# Nanobody substitutions against a DUF2007 protein

The target was a DUF2007 domain-containing protein from Flavobacteriaceae.

Target sequence: MNKDEKTTRIFTGSAIVAQPLINSLSEMDINPIIRDDHQSGILSGFAAGVPGQIRMYIRNEEVTLAKSVIDNFLESIEN

Starting nanobody, numbered sequentially along the chain: EVQLVESGGGVVQPGGSLRLSCVASRIILRLRATAWYRQTPGNQRDWLATIAKSGDPYYADSVKGRFTVSRDNAKNTVYLQMNSLRPEDTALYYCRDLRDSYWGQGTLVTVSS

Predicted starting complex, target first:
């Protein structure tokens, strides 16, 4: 992965917890890039990471227009 | 072919109002998110507002309270109502389909005393 290719991580955690954020971003036609360390390790013949843990990225150009959706989501999971 | 056509730009005095229209052909705007941007010479396009597929609106801080985005599904048209216009709002205004990144050619807004 090349971070100079203009993405920002917006969430790390359970794939199940992330589903409402994915749905809200989809309403704005934003499709995040999802990384799953467990899947990546399986493909290389080495299973690493926590099953069901993901890192979620959007393109830098999308950050400004998605900010309120992301902030509202993060607030909703901070009990 | 897909087209987005902006209209409604013009010359207006500070404090005035304009309503921009973005009419789409060959895509259905109710099924997509649509955004408004503006651009001044030598700068990147700045995001202003988005209307989500659901119809929920979102705004950049710089225009919140002054601009309103809306959609008329029957006319396949998205609007940007601009109130309390200032000289710094002078720009070329574009609509953009966020799903496939279609852009219009833009409509010019000039705010000048």
């Amino acid at each position: 992965m090349n971070k100079d290719e203009k993405t920002t991580r917006i969430f790390t955690g359970s794939a199940i917890v992330a589903q409402p954020l994915i749905n809200s971003l989809s309403e704005m036609d934003i499709n995040p890039i999802i990384r799953d360390d467990h899947q990546s390790g399986i493909l290389s013949g080495f299973a690493a990471g926590v099953p069901g843990q993901i890192r979620m990225y959007i393109r830098n150009e999308e950050v400004t227009l998605a900010k309120s959706v992301i902030d509202n989501f993060l607030e909703s999971i901070e009990n | 072919e897909v087209q987005l056509v902006e209209s409604g730009g013009g010359v207006v005095q500070p404090g005035g109002s304009l309503r921009l229209s973005c009419v789409a052909s060959r895509i259905i705007l109710r099924l997509r998110a649509t955004a408004w941007y503006r651009q001044t010479p030598g700068n990147q396009r700045d995001w202003l507002a988005t209307i989500a597929k659901s119809g929920d609106p979102y705004y950049a801080d710089s225009v919140k309270g002054r601009f309103t985005v809306s959609r008329d599904n029957a006319k396949n048209t998205v609007y940007l109502q601009m109130n309390s216009l200032r000289p710094e709002d002078t720009a070329l205004y574009y609509c953009r389909d966020l799903r496939d990144s279609y852009w219009g050619q833009g409509t010019l807004v000039t705010v000048s005393s």

All structures and outcomes below were computed, not measured, and real binding may differ.

## 1. Positions 50 and 58

Changing the nanobody's threonine 50 to aspartate and tyrosine 58 to leucine was predicted to impair binding greatly. Both original CDR2 residues had rested against target Met28, and Tyr58 also reached target Val69. The mutant could not be placed reliably, perhaps because a charge and a smaller side chain suited this hydrophobic patch poorly.

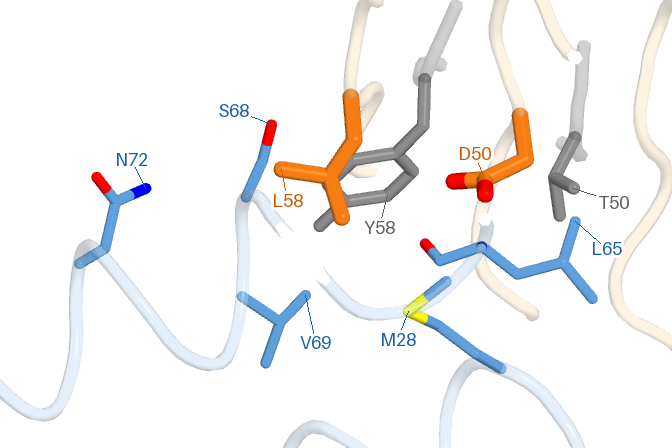
Threonine 50 to aspartate and tyrosine 58 to leucine near target Met28 and Val69, with old side chains gray, new ones orange and target residues blue. In every panel, a dashed line is a polar contact in that particular model; the description keeps to bonds found in a majority of the models.

## 2. Positions 32 and 101

With arginine 32 to serine and serine 101 to aspartate, predicted affinity was lower and the pose uncertain. Arg32 in CDR1 had only grazed target Asp29, and Ser101 in CDR3 had no lasting contact, so the contacts offered little explanation.

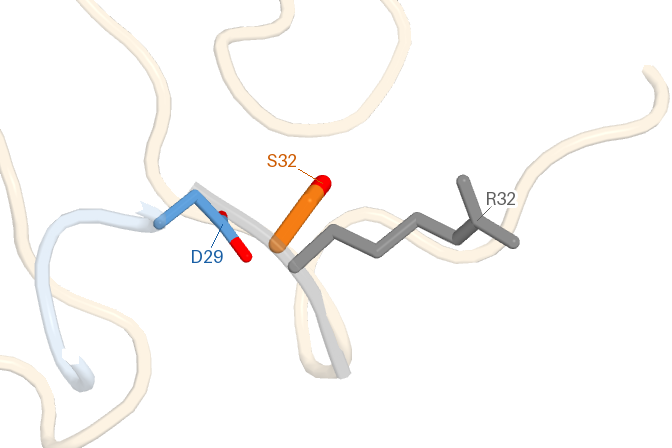
Arginine 32 to serine beside target Asp29.

## 3. Positions 53 and 96

The mutant with lysine 53 to arginine and arginine 96 to serine ranked far worse and had no dependable pose. Lys53 in CDR2 had hydrogen-bonded to the backbone of target Ser26 and Glu27 and formed a salt bridge with target Asp29. Arg96 in CDR3 had paired with target Glu61. Serine could not keep that salt bridge, and arginine may have fitted the lysine's site poorly.

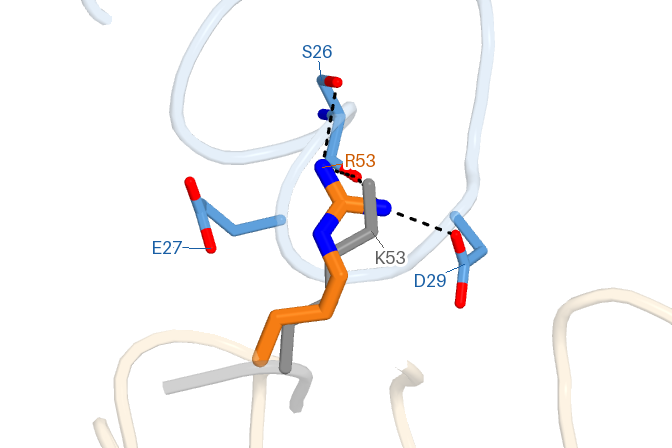
Lysine 53 to arginine beside target Ser26, Glu27 and Asp29.

## 4. Positions 33, 53 and 98

Alanine 33 to leucine, lysine 53 to glutamate and leucine 98 to asparagine gave a much lower predicted affinity. Ala33 in CDR1 had nestled against target Met28 and Asp29, its backbone hydrogen-bonding to the latter, while Leu98 in CDR3 touched target Leu65. No reliable pose emerged. Crowding at 33 and repulsion between the new Glu53 and target Asp29 were plausible causes.

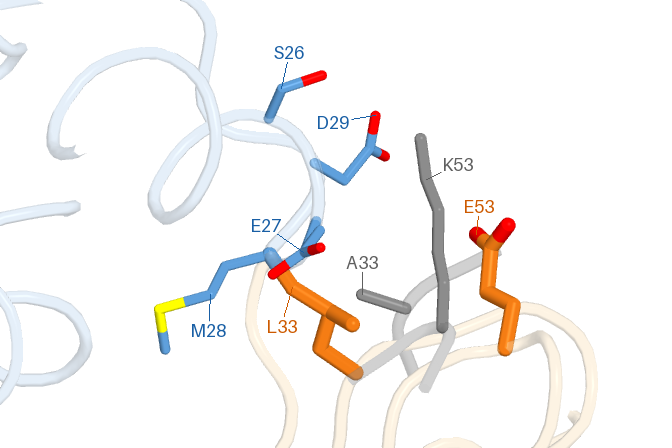
Alanine 33 to leucine and lysine 53 to glutamate near target Glu27, Met28 and Asp29.

## 5. Positions 32 and 54

Combining arginine 32 to lysine with serine 54 to glycine was predicted to impair binding severely, leaving the pose unresolved. Lysine preserved the charge, and glycine could in principle keep Ser54's backbone hydrogen bond to target Glu27. Extra flexibility in CDR2 might have mattered, but the contacts did not settle it.

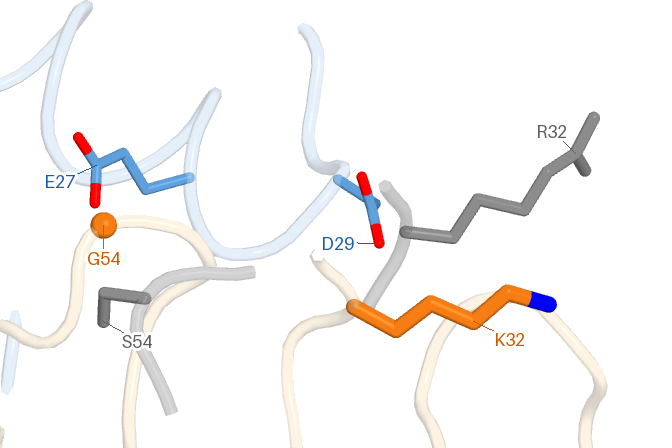
Serine 54 to glycine and arginine 32 to lysine near target Glu27 and Asp29.

## 6. Positions 33, 96 and 98

A mutant carrying alanine 33 to serine, arginine 96 to isoleucine and leucine 98 to isoleucine ranked far worse, with no convincing placement. It gave up the charge that paired with target Glu61, put a hydroxyl near target Met28 and reshaped the side chain facing target Leu65. Any of these could have contributed.

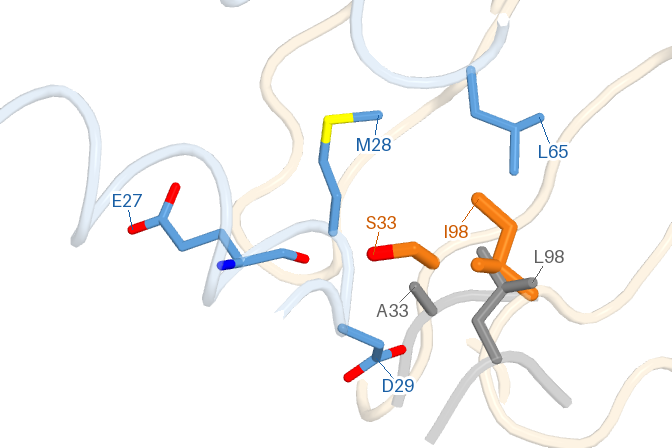
Alanine 33 to serine and leucine 98 to isoleucine near target Met28, Asp29 and Leu65.

## 7. Positions 52, 96 and 98

Alanine 52 to leucine, arginine 96 to proline and leucine 98 to aspartate left predicted affinity about the same. The nanobody, however, bound the target differently in the model. Leu52 met target Ile77, where Ala52 had met target Glu27. Pro96 brushed target Ile16, and Asp98 lay against that residue while its backbone hydrogen-bonded to target Ser14. This said little about the original site, and the starting design remained the current lead.

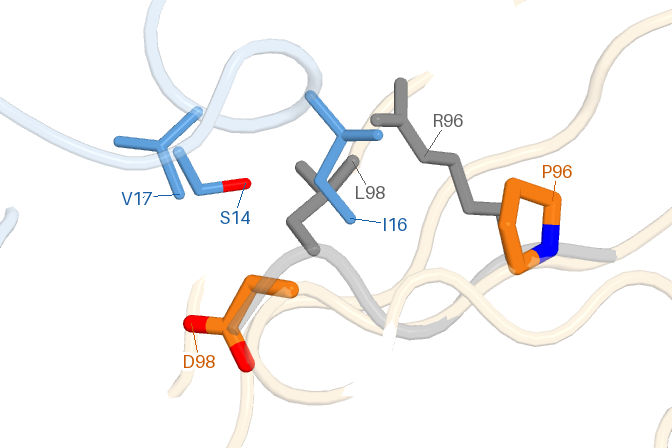
Leucine 98 to aspartate and arginine 96 to proline near target Ser14 and Ile16, with the old binder overlaid on the new pose.

## 8. Positions 52, 53 and 58

With alanine 52 to proline, lysine 53 to leucine and tyrosine 58 to glycine, the nanobody was predicted to bind much worse. Its pose was uncertain. CDR2 had lost both the charge facing target Asp29 and the ring covering target Met28 and Val69, and proline may also have distorted the loop.

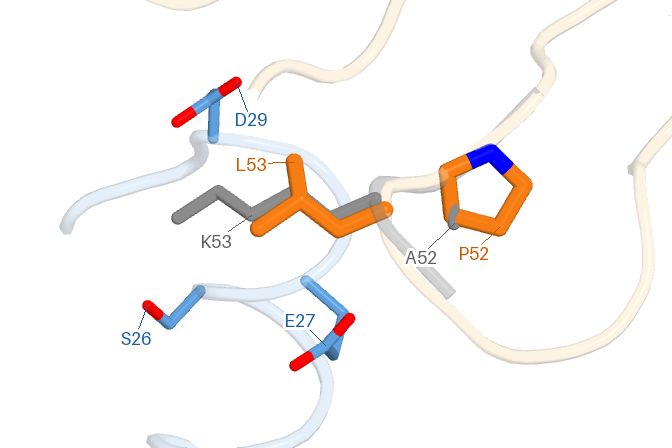
Lysine 53 to leucine and alanine 52 to proline near target Ser26, Glu27 and Asp29, overlaid on the earlier design's pose.

## 9. Positions 52 and 98

Alanine 52 to glycine together with leucine 98 to histidine was predicted to improve binding. Gly52 only skimmed target Glu27, while His98 traded leucine's contact with target Leu65 for contact with target Asp29 and a hydrogen bond to target Glu62.

The nanobody's Lys53 and Ser54 gained hydrogen bonds to target Ser26 and Glu27, respectively, and its Arg99 formed a salt bridge with target Asp29. Glycine may have let CDR2 settle, and histidine's polar ring may have suited the acidic surroundings, though their effects were not separated. This mutant became the current lead.

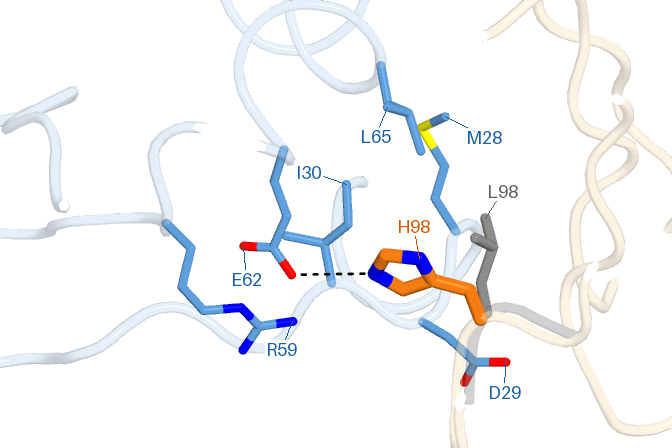
Leucine 98 to histidine among target Asp29, Ile30, Glu62 and Leu65.

## 10. Positions 28, 57 and 99

Predicted affinity was higher after isoleucine 28 to proline, proline 57 to leucine and arginine 99 to lysine. Nanobody positions 28 and 57 had no persistent target contact before or after. Lys99 still touched target Asp29 but lacked arginine's salt bridge. The nanobody's Lys53 stopped leaning on target Glu27, and its Asp56 came near that like charge.

These contacts did not explain the gain, which may have come from loop shape. All three substitutions were carried into the current lead.

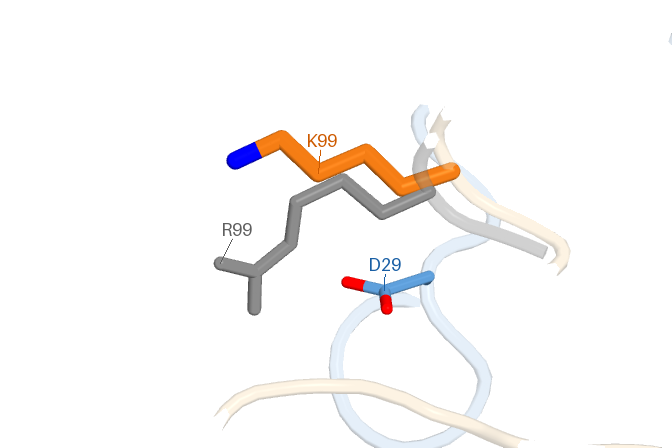
Arginine 99 to lysine beside target Asp29.

## 11. Positions 32, 52 and 96

Arginine 32 to lysine, glycine 52 back to alanine and arginine 96 to lysine ranked far below the current lead, without a trustworthy pose. Arg96 had bridged to target Glu61 despite lying near the positive target Arg59. Lysine's shorter reach or the restored methyl group at 52 may have disturbed the fit.

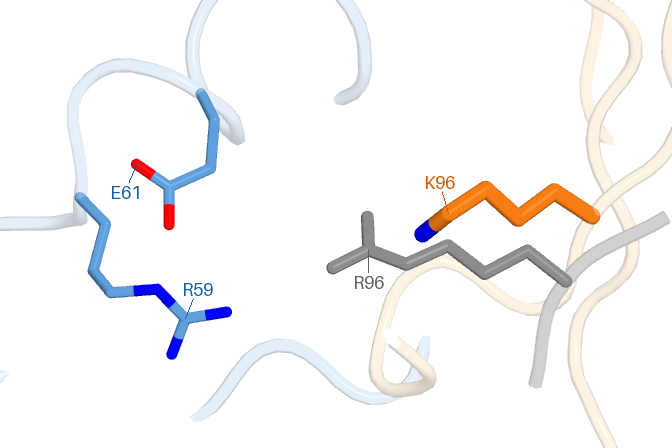
Arginine 96 to lysine near target Arg59 and Glu61.

## 12. Positions 52, 56 and 98

Glycine 52 to threonine, aspartate 56 to lysine and histidine 98 back to leucine were predicted to impair binding sharply. Thr52 pressed against target Glu27, and Lys56 removed the like-charge pairing there without finding a stable partner. Leu98 returned to target Leu65, giving up histidine's contacts with target Asp29, Ile30 and Glu62. The nanobody's Lys53 also lost a hydrogen bond to target Ser26. The polar losses probably outweighed any relief of repulsion.

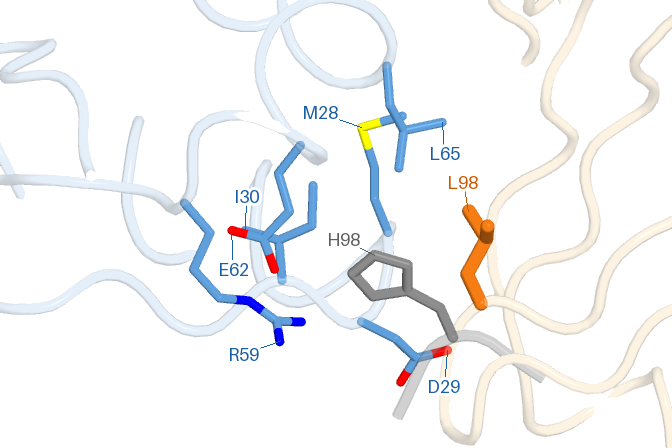
Histidine 98 to leucine among target Asp29, Ile30, Glu62 and Leu65.

## 13. Positions 32, 54 and 58

The mutant with arginine 32 to glycine, serine 54 to methionine and tyrosine 58 to aspartate was predicted to bind far worse. It could not be positioned with confidence. Methionine lacked the hydroxyl that had bonded to target Glu27, and aspartate seemed a poor replacement for a ring against target Met28 and Val69.

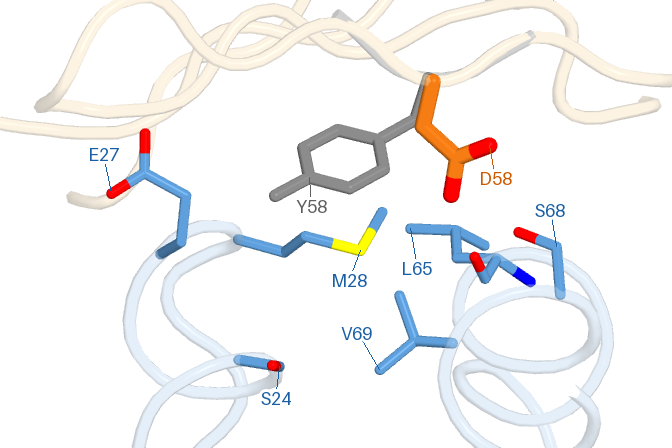
Tyrosine 58 to aspartate near target Met28 and Val69, overlaid on the earlier design's pose.

## 14. Positions 32, 56 and 98

Predicted affinity was much lower with arginine 32 to serine, aspartate 56 to lysine and histidine 98 to arginine. Yet the contacts looked attractive. Ser32 still grazed target Asp29, Lys56 made a backbone hydrogen bond to target Glu27, and Arg98 formed salt bridges with target Glu61 and Glu62. Histidine's contact with target Ile30 was gone, but the contacts did not clearly explain so large a drop.

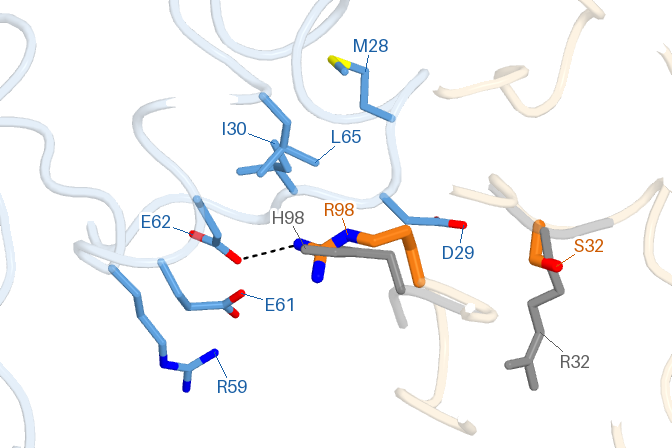
Histidine 98 to arginine and arginine 32 to serine near target Asp29, Glu61 and Glu62.

## 15. Positions 58 and 98

Tyrosine 58 to valine with histidine 98 to arginine ranked far worse. Val58 still touched target Met28 but no longer reached target Val69. Arg98 again bridged to target Glu61 and Glu62, while losing histidine's contacts with target Asp29 and Ile30. Close fit apparently mattered more than added charge pairs, although arginine was never tested alone.

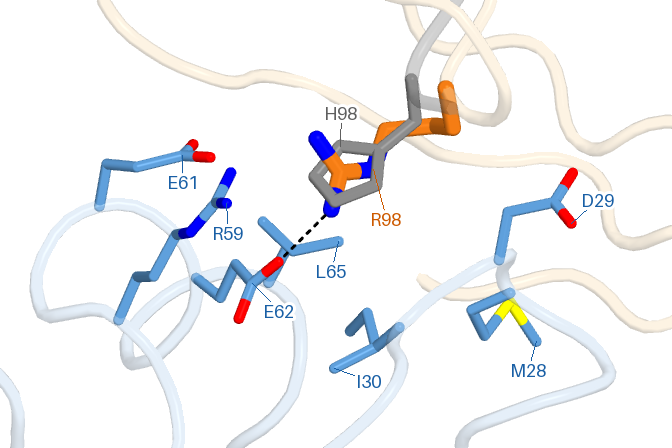
Histidine 98 to arginine among target Asp29, Ile30, Glu61 and Glu62.

## 16. Positions 32, 58 and 99

Arginine 32 to tyrosine, tyrosine 58 to arginine and lysine 99 to leucine were predicted to impair binding heavily, and the pose was unclear. Two positive charges near target Asp29 disappeared, while a new one replaced the ring over target Met28 and Val69. Both changes plausibly mismatched the surface.

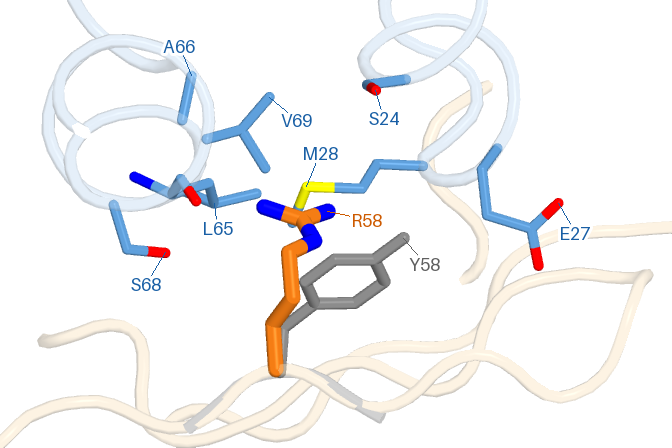
Tyrosine 58 to arginine near target Met28 and Val69, overlaid on the earlier design's pose.

## 17. Positions 53 and 98

Lysine 53 to tyrosine plus histidine 98 to lysine ranked far worse than the current lead and yielded no credible pose. Tyrosine could not keep the salt bridge to target Asp29, and flexible lysine probably could not copy histidine's fit against target Asp29, Ile30 and Glu62.

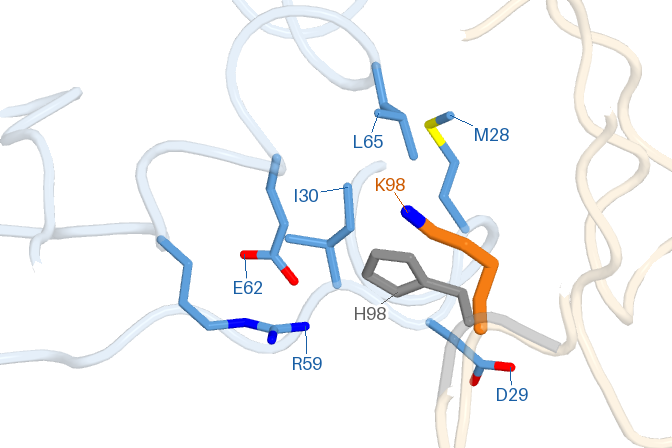
Histidine 98 to lysine near target Asp29, Ile30 and Glu62, overlaid on the earlier design's pose.

## What the predictions favored

The best design was mutant 10, carrying Pro28, Gly52, Leu57, His98 and Lys99. It was predicted to bind far better than the starting nanobody, with moderate confidence in the modelled interface.

Final sequence: EVQLVESGGGVVQPGGSLRLSCVASRIPLRLRATAWYRQTPGNQRDWLATIGKSGDLYYADSVKGRFTVSRDNAKNTVYLQMNSLRPEDTALYYCRDHKDSYWGQGTLVTVSS

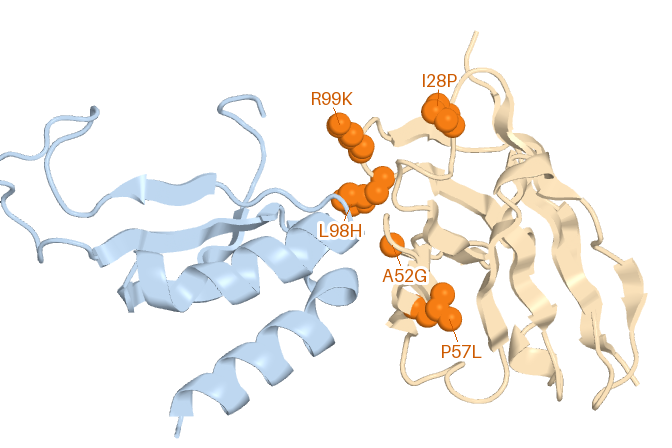
The final complex, with the target pale blue, the binder pale orange and side chains that differ from the start as orange spheres.

Because substitutions always came in groups, the preferences at single positions were inferences. On the target's hydrophobic patch, the predictions favored the nanobody's small Ala33 and Thr50 against Met28, its aromatic Tyr58 across Met28 and Val69, and its framework Trp47, never varied, against Thr64 and Leu65.

For the target's polar stretch from Ser26 to Asp29, they favored a CDR2 with minimal bulk at 52, a lysine at 53 for hydrogen bonds and a salt bridge, and a serine hydroxyl at 54. In CDR3, they favored arginine at 96 for target Glu61 and a compact, polar histidine at 98 for target Asp29, Ile30 and Glu62.

The predictions argued against shrinking or charging Tyr58, replacing Lys53 or disturbing the seemingly peripheral Arg32, since every mutant that did so ranked worse. They also gave no support to adding positive charge at 56 or 98 simply because the target was acidic nearby.